# An antibody interface with the bleomycin resistance protein

One glutamate, on a loop of the bacterial bleomycin resistance protein, pairs with three arginines of the starting antibody Fv. Around it lie helices and a strand rich in charged side chains.

Target sequence: MTMIELIKATPAFPVREIDKAVQFYKDKFGFDCRHKEDTFAILVRGNIELHLWASCNYSWKWKSIFLFLKPISSGAESFLAGTHSCRIEVKGVEELYKELKEKEVLHNEKTEIESTYYGTREFAALDLYGNLLSFYENV

Starting design: VH: QVQLVQSGAEVKKPGASVKVSCKASGYTFTSSHAHWVRQAPGQGLEWMGRIDPYLGTTKYAPRLQDRVTMTRDTSTSTVYMELSSLRSEDTAVYYCARVPSLSKMYWGQGTTVTVSS VL: DVVMTQSPLSLPVTLGQPASISCKSSQSLEDSKGDVYLNWFQQRPGQSPRRLIYWLSDRASGVPDRFSGSGSGTDFTLKISRVEAEDVGVYYCMQFLKRIRTFGQGTRLEIK

Computed backbone of the complex, before any changes:
């Protein structure tokens, strides 16, 4: 009997400018860039892989026709920059919170680590366009 | 080795402006905010504000917000603090400081600004 | 904004004896989960400041273990378990609850 095993999921985030976003993720969140193109990048940190896609909202009347003829890459390129979120499991979430507070990338000035009723400690951060990264640790 | 090297001492008259520079080396310039802190003779430390050298965004102490401007030049790894409409109470040593990691903080050597008529 | 008040302002101490510096804030620096938004700084004579303690109680790189920070709510303490000659200088607390930072007025530590 063939076993089906889902291995992992890779989030895709819409950004406006790839080079700018790649550098932001490196400087603020410690991601390394494994691959970069004009409209796409692959970022990695530990076991986490994240894809960035340039948001493309040009003349949709004609581009819709041409998109019908082309394979859809990830779908993130069809959304406004900064409209996506993901949750990232972390070991050492308290230390990460303190680091990101210092870098001023938390969701807002009042963002605190929260304990949830389902057994995590977690907080939210934003990239330069508003994409949400929720970092959590199971307790 | 991480270094923050500030521009030299300045003597200014009341009403003038001063612009102090702070050049970073030995780490990625855009990876941490740059803070400015001043100290009048015989007095304590006063936080003036900070700049994100990557985004160029700033936050200033409310007391100084109308007179202080912070800028950066990524090509030279340098941040600047400009204080306008100088008064005698602005006589102080001006420090830049940066925090590349939680456990490490670096300070420039300080720049003495003297405002006298 | 948040006002930070230190006491004493001058602290003469005998070499080898403990020292304690108090810092009080005008509003709580402690969040609902117990994290405290307070740093301690040291400035030796003629030098730039350096950070001693961050996040209430964590020692910065290269800071000896004779320095410790504690406190809660609005009341905080920096302790030096055994004062050495090199500890002479001015000590400042600083809050960073939001994006605006404010320092205490400083405590001058001197050897008797």
């Amino acid at each position: 009997m063939t076993m089906i095993e889902l291995i992992k999921a890779t989030p895709a985030f819409p950004v406006r400018e790839i080079d700018k976003a790649v550098q932001f993720y490196k400087d603020k969140f410690g991601f390394d860039c494994r691959h970069k193109e004009d409209t796409f990048a692959i970022l990695v940190r530990g076991n986490i892989e994240l894809h960035l896609w340039a948001s493309c909202n040009y003349s949709w009347k004609w581009k819709s026709i041409f998109l019908f003829l082309k394979p859809i890459s990830s779908g993130a390129e069809s959304f406004l920059a900064g409209t996506h979120s993901c949750r990232i499991e972390v070991k050492g979430v308290e230390e990460l919170y303190k680091e990101l507070k210092e870098k001023e990338v938390l969701h807002n000035e009042k963002t605190e680590i929260e304990s949830t009723y389902y057994g995590t400690r977690e907080f939210a951060a934003l990239d330069l366009y508003g994409n949400l990264l929720s970092f959590y640790e199971n307790v | 080795q991480v270094q923050l090297v500030q521009s030299g001492a300045e003597v200014k008259k009341p009403g003038a402006s001063v612009k102090v520079s702070c050049k970073a080396s030995g780490y990625t310039f855009t990876s941490s905010h740059a803070h400015w802190v001043r100290q009048a003779p015989g007095q304590g430390l006063e936080w003036m504000g900070r700049i994100d050298p990557y985004l160029g965004t700033t936050k200033y102490a409310p007391r100084l917000q109308d007179r202080v401007t912070m800028t950066r030049d990524t090509s030279t790894s340098t941040v600047y603090m400009e204080l306008s409409s100088l008064r005698s109470e602005d006589t102080a040593v001006y420090y830049c400081a940066r925090v590349p990691s939680l456990s490490k903080m670096y300070w420039g050597q300080g720049t003495t600004v003297t405002v006298s008529s | 904004d948040v006002v930070m008040t230190q006491s004493p302002l001058s602290l003469p101490v005998t070499l080898g004896q403990p020292a304690s510096i108090s810092c009080k804030s005008s509003q709580s620096l402690e969040d609902s989960k117990g994290d405290v938004y307070l740093n301690w700084f040291q400035q030796r004579p003629g030098q730039s400041p350096r950070r001693l303690i961050y996040w209430l109680s964590d020692r910065a790189s290269g800071v000896p273990d004779r320095f410790s920070g504690s406190g809660s709510g609005t009341d905080f303490t920096l302790k030096i378990s055994r004062v050495e000659a090199e500890d002479v200088g001015v000590y400042y607390c600083m809050q960073f609850l939001k994006r605006i930072r404010t320092f205490g007025q400083g405590t001058r530590l001197e050897i008797k």

All structures and outcomes are computed rather than measured, with each effect drawn from a comparison of predicted interfaces. Numbering is sequential along each chain. Antibody residues are marked heavy or light, and all others are the target's. Each mutant is built on and compared with the working design, the best so far.

## The light-chain loops and heavy CDR-H2

The first mutant changes light lysine 98, which grazes Lys101, Glu109 and Lys110, to glutamine. The change leaves predicted affinity about the same and is not kept. Glutamine rests against Glu109 and Lys110, suggesting that the charge is dispensable.

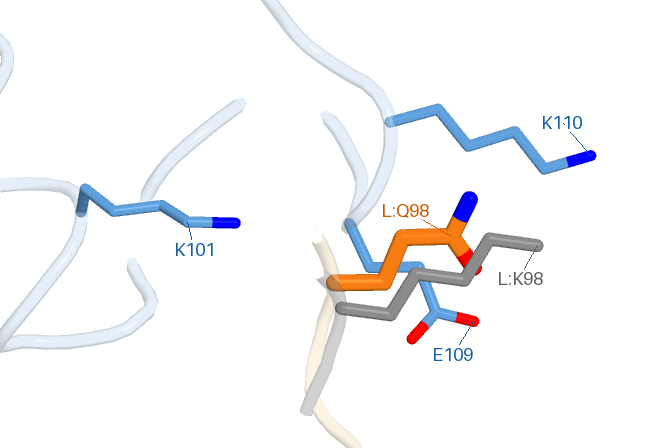
Light lysine 98 (gray) to glutamine (orange), with target Lys101, Glu109 and Lys110 (blue). Here and below, any dashes link polar atoms that lie close in one sampled model; the discussion ignores those that don't recur across predictions.

Light lysine 33 to tyrosine is paired with light arginine 101 to lysine. The original lysine lies against Ile113 and Glu114, and the arginine forms a salt bridge with Glu104. With both swapped in, the antibody ends up a weaker predicted binder, and neither is kept. No reliable bound structure emerges to explain why.

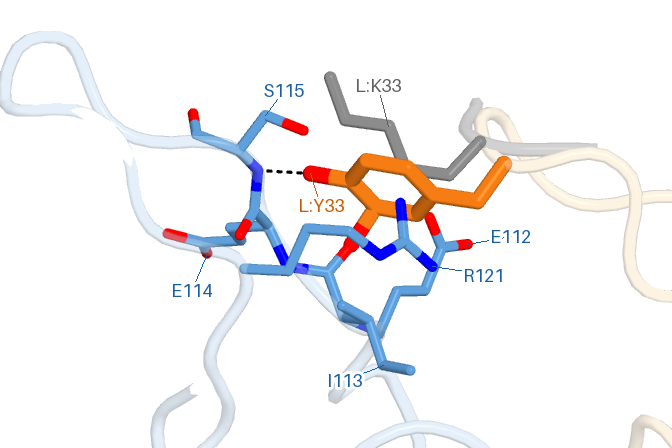
Light lysine 33 to tyrosine, with Ile113, Glu114 and Arg121.

Heavy arginine 50 to leucine accompanies heavy tyrosine 54 to phenylalanine. The arginine pairs with Glu104, while the tyrosine touches Lys20, Gln23 and Phe24 and hydrogen-bonds to the Lys20 backbone. Predicted affinity declines, and the pair is dropped. The binding geometry is uncertain, though losing either polar interaction could contribute.

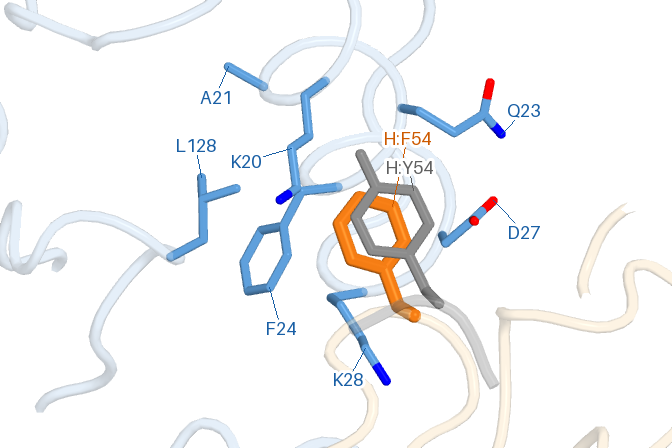
Heavy tyrosine 54 to phenylalanine, with Lys20, Gln23 and Phe24.

Heavy threonine 30 to lysine comes with light tryptophan 55 to glutamine. The threonine hydrogen-bonds to Asp27, and the tryptophan covers Tyr97, Lys98 and Lys101. Together the changes sharply decrease predicted affinity and are discarded. The complex cannot be modelled with confidence, so loss of the broad aromatic surface is only a plausible cause.

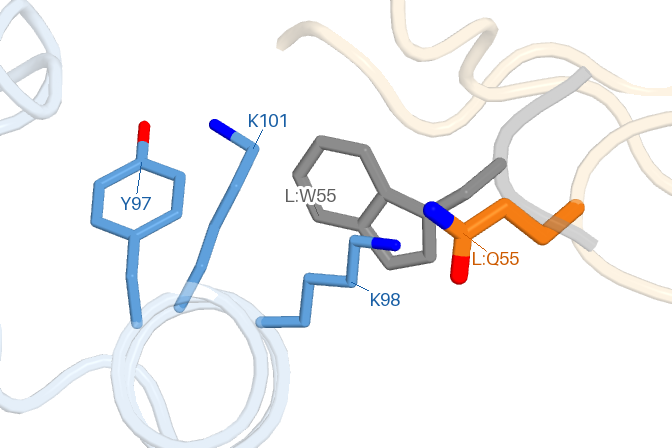
Light tryptophan 55 to glutamine, with Tyr97, Lys98 and Lys101.

## Light CDR-L1 and the Glu104 loop

Light aspartate 35, which sits near the similarly charged Glu94, is changed to leucine. The antibody ends up a far stronger predicted binder and becomes the working design. Leucine packs against Glu94 and Tyr97, probably replacing repulsion with nonpolar contact. Several contacts shift elsewhere, including a new salt bridge from light Arg99 to Glu109.

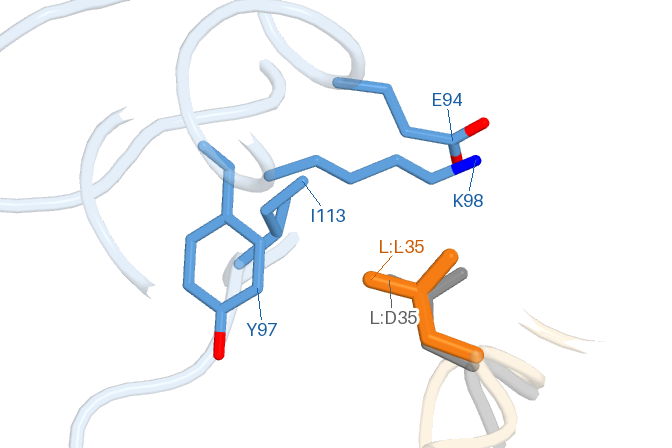
Light aspartate 35 to leucine, with Glu94 and Tyr97.

Heavy histidine 33 to tyrosine is combined with light arginine 99 to aspartate. The histidine hydrogen-bonds to Lys28 and touches Lys103 and Glu104, while the arginine bridges Glu104 and Glu109. Computed affinity declines, and both are set aside. Tyrosine retains the packing and bonds to the Lys103 backbone, but aspartate faces both glutamates. Repulsion is the likelier cause, although neither mutation is tested alone.

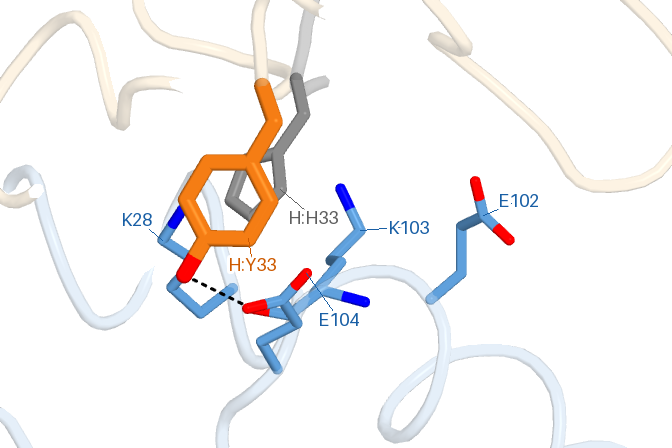
Heavy histidine 33 to tyrosine, with Lys28, Lys103 and Glu104.

Light lysine 33, now touching Ile113 and salt-bridged to Glu114, is changed to glutamate. This increases predicted affinity and is carried forward. Glutamate stays against Ile113, hydrogen-bonds to the side chain and backbone of Ser115, and pairs with Arg121. That network apparently outweighs the lost bridges, including the one from light Arg99 to Glu109.

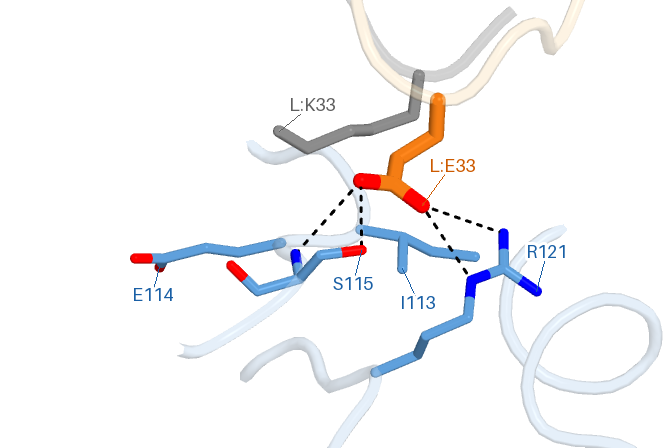
Light lysine 33 to glutamate, with Ile113, Glu114, Ser115 and Arg121.

## The Phe24 helix

Heavy tyrosine 54 to lysine replaces a ring that contacts Lys20, Gln23 and Phe24. The antibody ends up a much weaker predicted binder, so tyrosine stays. Lysine reaches only Gln23, and its charge probably suits the neighbourhood of Phe24 and Lys20 poorly.

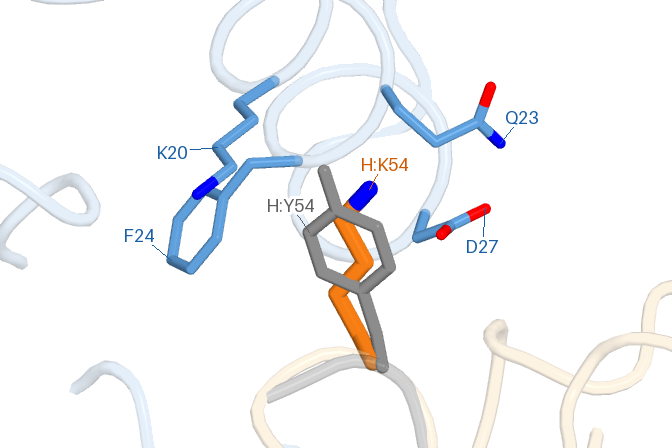
Heavy tyrosine 54 to lysine, with Lys20, Gln23 and Phe24.

Heavy tyrosine 54 to leucine replaces the same ring, alongside heavy threonine 28 to serine, at a position that only brushes Asp27. Predicted affinity improves, and both enter the working design. Leucine holds Gln23 and Phe24 without the Lys20 hydrogen bond, serine remains peripheral, and heavy His33 gains a bond to Lys28. A compact nonpolar fit at Phe24 may be responsible, but the two effects are not separated.

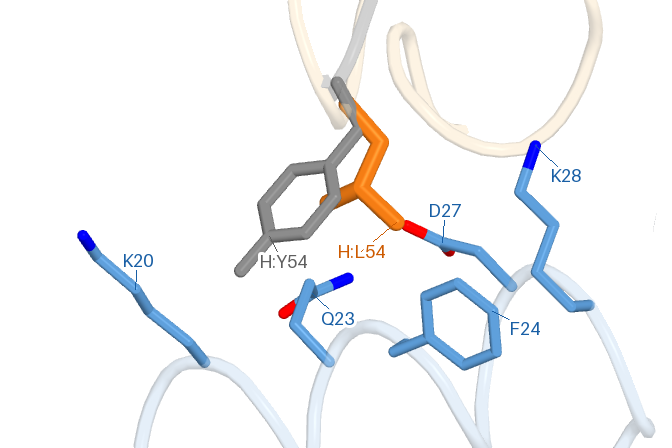
Heavy tyrosine 54 to leucine, with Gln23, Phe24 and Lys28.

## Tyr97 and the Glu109 loop

Light tyrosine 37, which touches Tyr97 and Lys101 and hydrogen-bonds to the former, is changed to phenylalanine. This does not appreciably alter predicted affinity, and tyrosine is retained. The ring preserves both packing contacts, so the hydroxyl seems to add little.

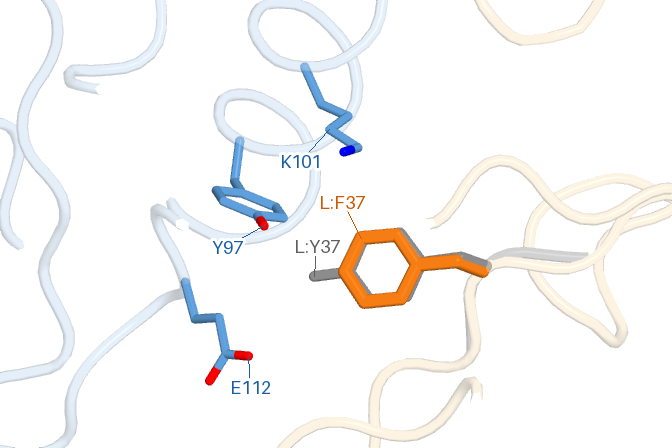
Light tyrosine 37 to phenylalanine, with Tyr97 and Lys101.

Light aspartate 31 to arginine is joined by light glutamate 33 to lysine. The aspartate lies against the like-charged Glu112, and the glutamate engages Ile113, Ser115 and Arg121. The mutant is predicted to bind much like the working design and is not adopted. Lysine finds no stable partner, while arginine touches Glu112 and bonds to the Glu109 backbone. Relief of repulsion at one position may offset the loss at the other.

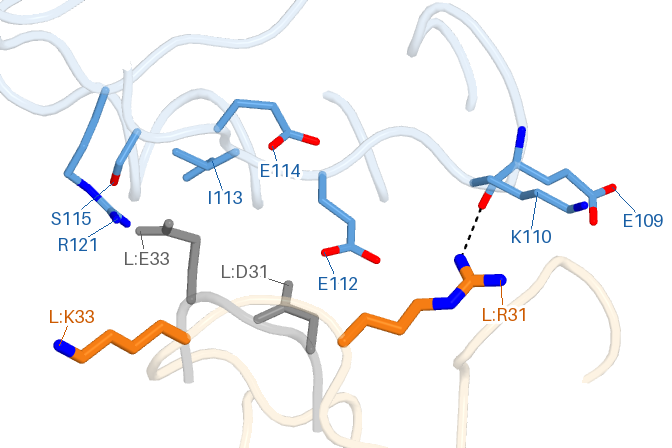
Light aspartate 31 to arginine and light glutamate 33 to lysine, with Glu109, Glu112, Ser115 and Arg121.

Heavy aspartate 52 to glycine comes with light lysine 98 to tyrosine. The aspartate pairs with Lys28, and the lysine rests on Glu109 and Lys110. Modelled affinity holds steady, and neither is kept. Tyrosine preserves the packing, whereas glycine makes no lasting contact and heavy His33 loses two hydrogen bonds. New contacts from heavy Leu55 to Lys20 and Leu128 may compensate.

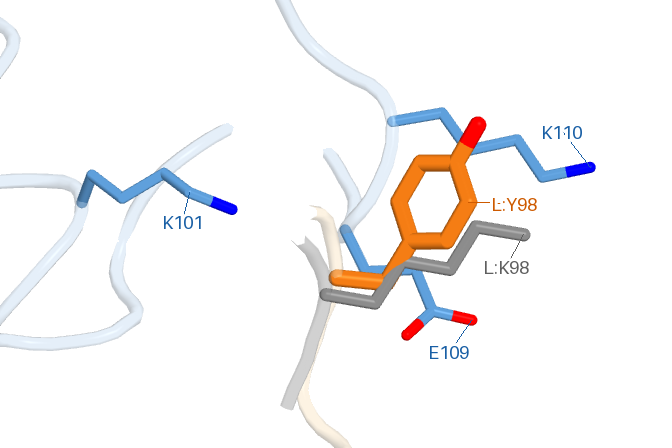
Light lysine 98 to tyrosine, with Lys101, Glu109 and Lys110.

Light arginine 99, salt-bridged to Glu104, is changed to leucine. The change leaves expected affinity essentially unaltered, and arginine stays. Leucine lies against Glu104 and Glu109, and the bridge may be expendable because two other arginines also serve Glu104.

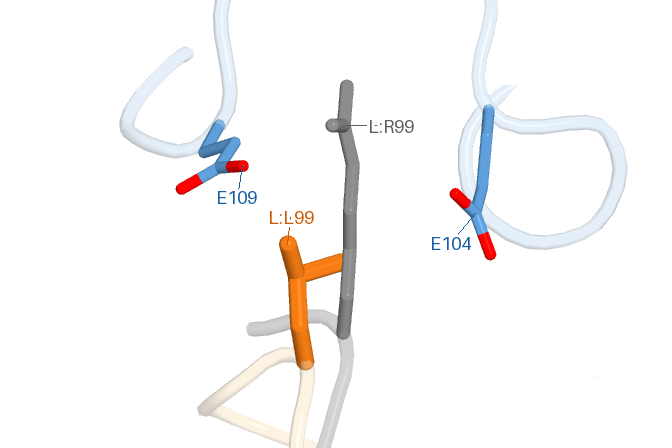
Light arginine 99 to leucine, with Glu104 and Glu109.

## The Lys101 and Phe24 helices

Heavy leucine 102, which leans on Lys98 and Glu99 from CDR-H3, is changed to proline. The antibody ends up with predicted binding like that of the working design, which stands. Proline only skims Glu99, suggesting that the leucine's packing contributes little.

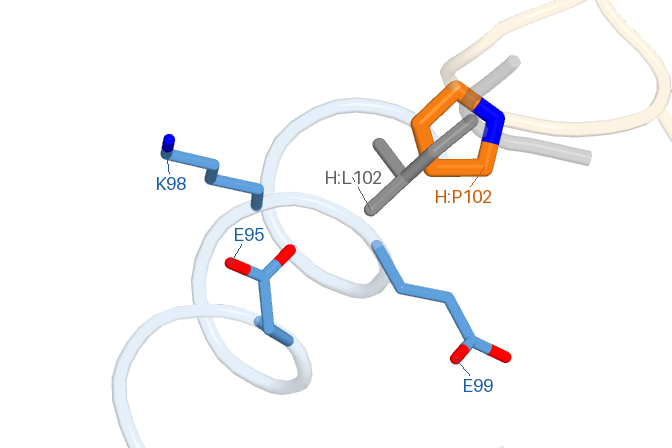
Heavy leucine 102 to proline, with Glu95, Lys98 and Glu99.

Light leucine 97, whose backbone hydrogen-bonds to Lys101, is changed to valine. Predicted affinity holds steady, and leucine remains. The bond persists, presumably because it does not depend on the side chain.

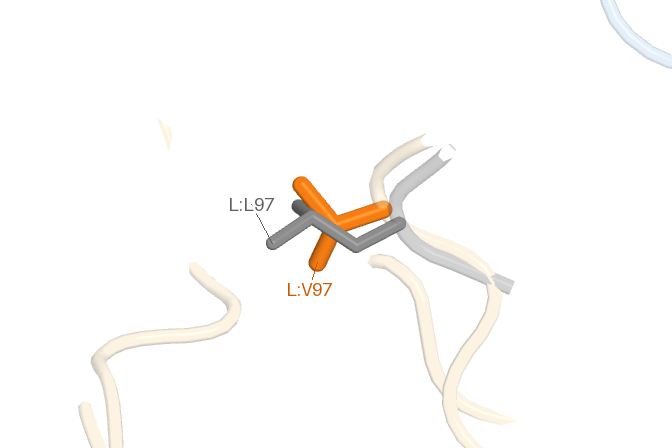
Light leucine 97 to valine, with no target residue near enough to draw.

Heavy leucine 54, in contact with Gln23 and Phe24, is changed to lysine. This decreases predicted affinity and is not kept. Lysine again touches only Gln23, and heavy His33 loses its bond to Lys28. Both lysine mutants at this position point to the value of nonpolar contact with Phe24.

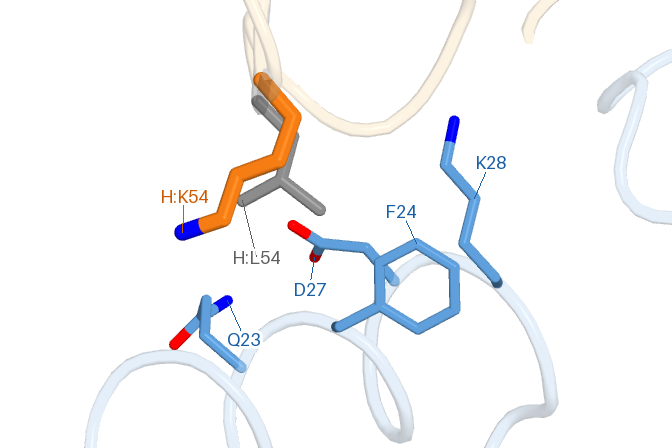
Heavy leucine 54 to lysine, with Gln23, Phe24 and Lys28.

## The whole interface

The best design carries light aspartate 35 to leucine, light lysine 33 to glutamate, heavy threonine 28 to serine and heavy tyrosine 54 to leucine. It is predicted to bind far better than the starting design, with a confidently modelled interface.

Final design: VH: QVQLVQSGAEVKKPGASVKVSCKASGYSFTSSHAHWVRQAPGQGLEWMGRIDPLLGTTKYAPRLQDRVTMTRDTSTSTVYMELSSLRSEDTAVYYCARVPSLSKMYWGQGTTVTVSS VL: DVVMTQSPLSLPVTLGQPASISCKSSQSLEDSEGLVYLNWFQQRPGQSPRRLIYWLSDRASGVPDRFSGSGSGTDFTLKISRVEAEDVGVYYCMQFLKRIRTFGQGTRLEIK

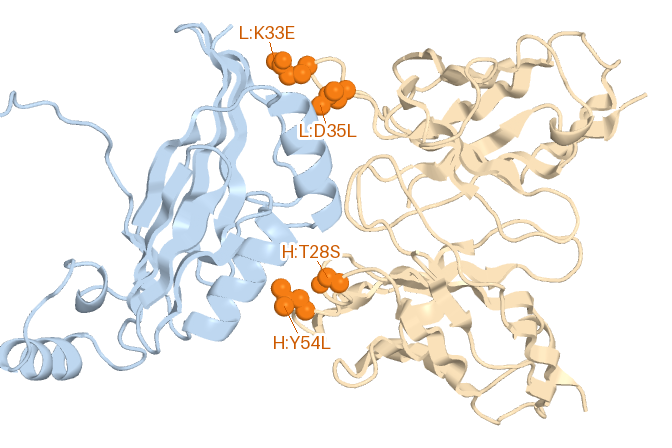
The final complex, with the target pale blue, the antibody pale orange and the mutated side chains as orange spheres.

The predictions favor a nonpolar side chain at light 35 against Glu94 and Tyr97, a glutamate at light 33 for Ser115 and Arg121, and a hydrophobic residue such as leucine at heavy 54 beside Phe24. Less certainly, since the evidence comes from double mutants, they favor keeping light Trp55 over Tyr97, heavy Thr30 at Asp27, and heavy Arg50 and light Arg101 around Glu104.

Light 37, 97, 98 and 99 and heavy 102 tolerate the single mutations tried. The choices the predictions disfavor are aspartate beside Glu94, lysine beside Phe24 and, probably, an acidic side chain facing Glu104 and Glu109.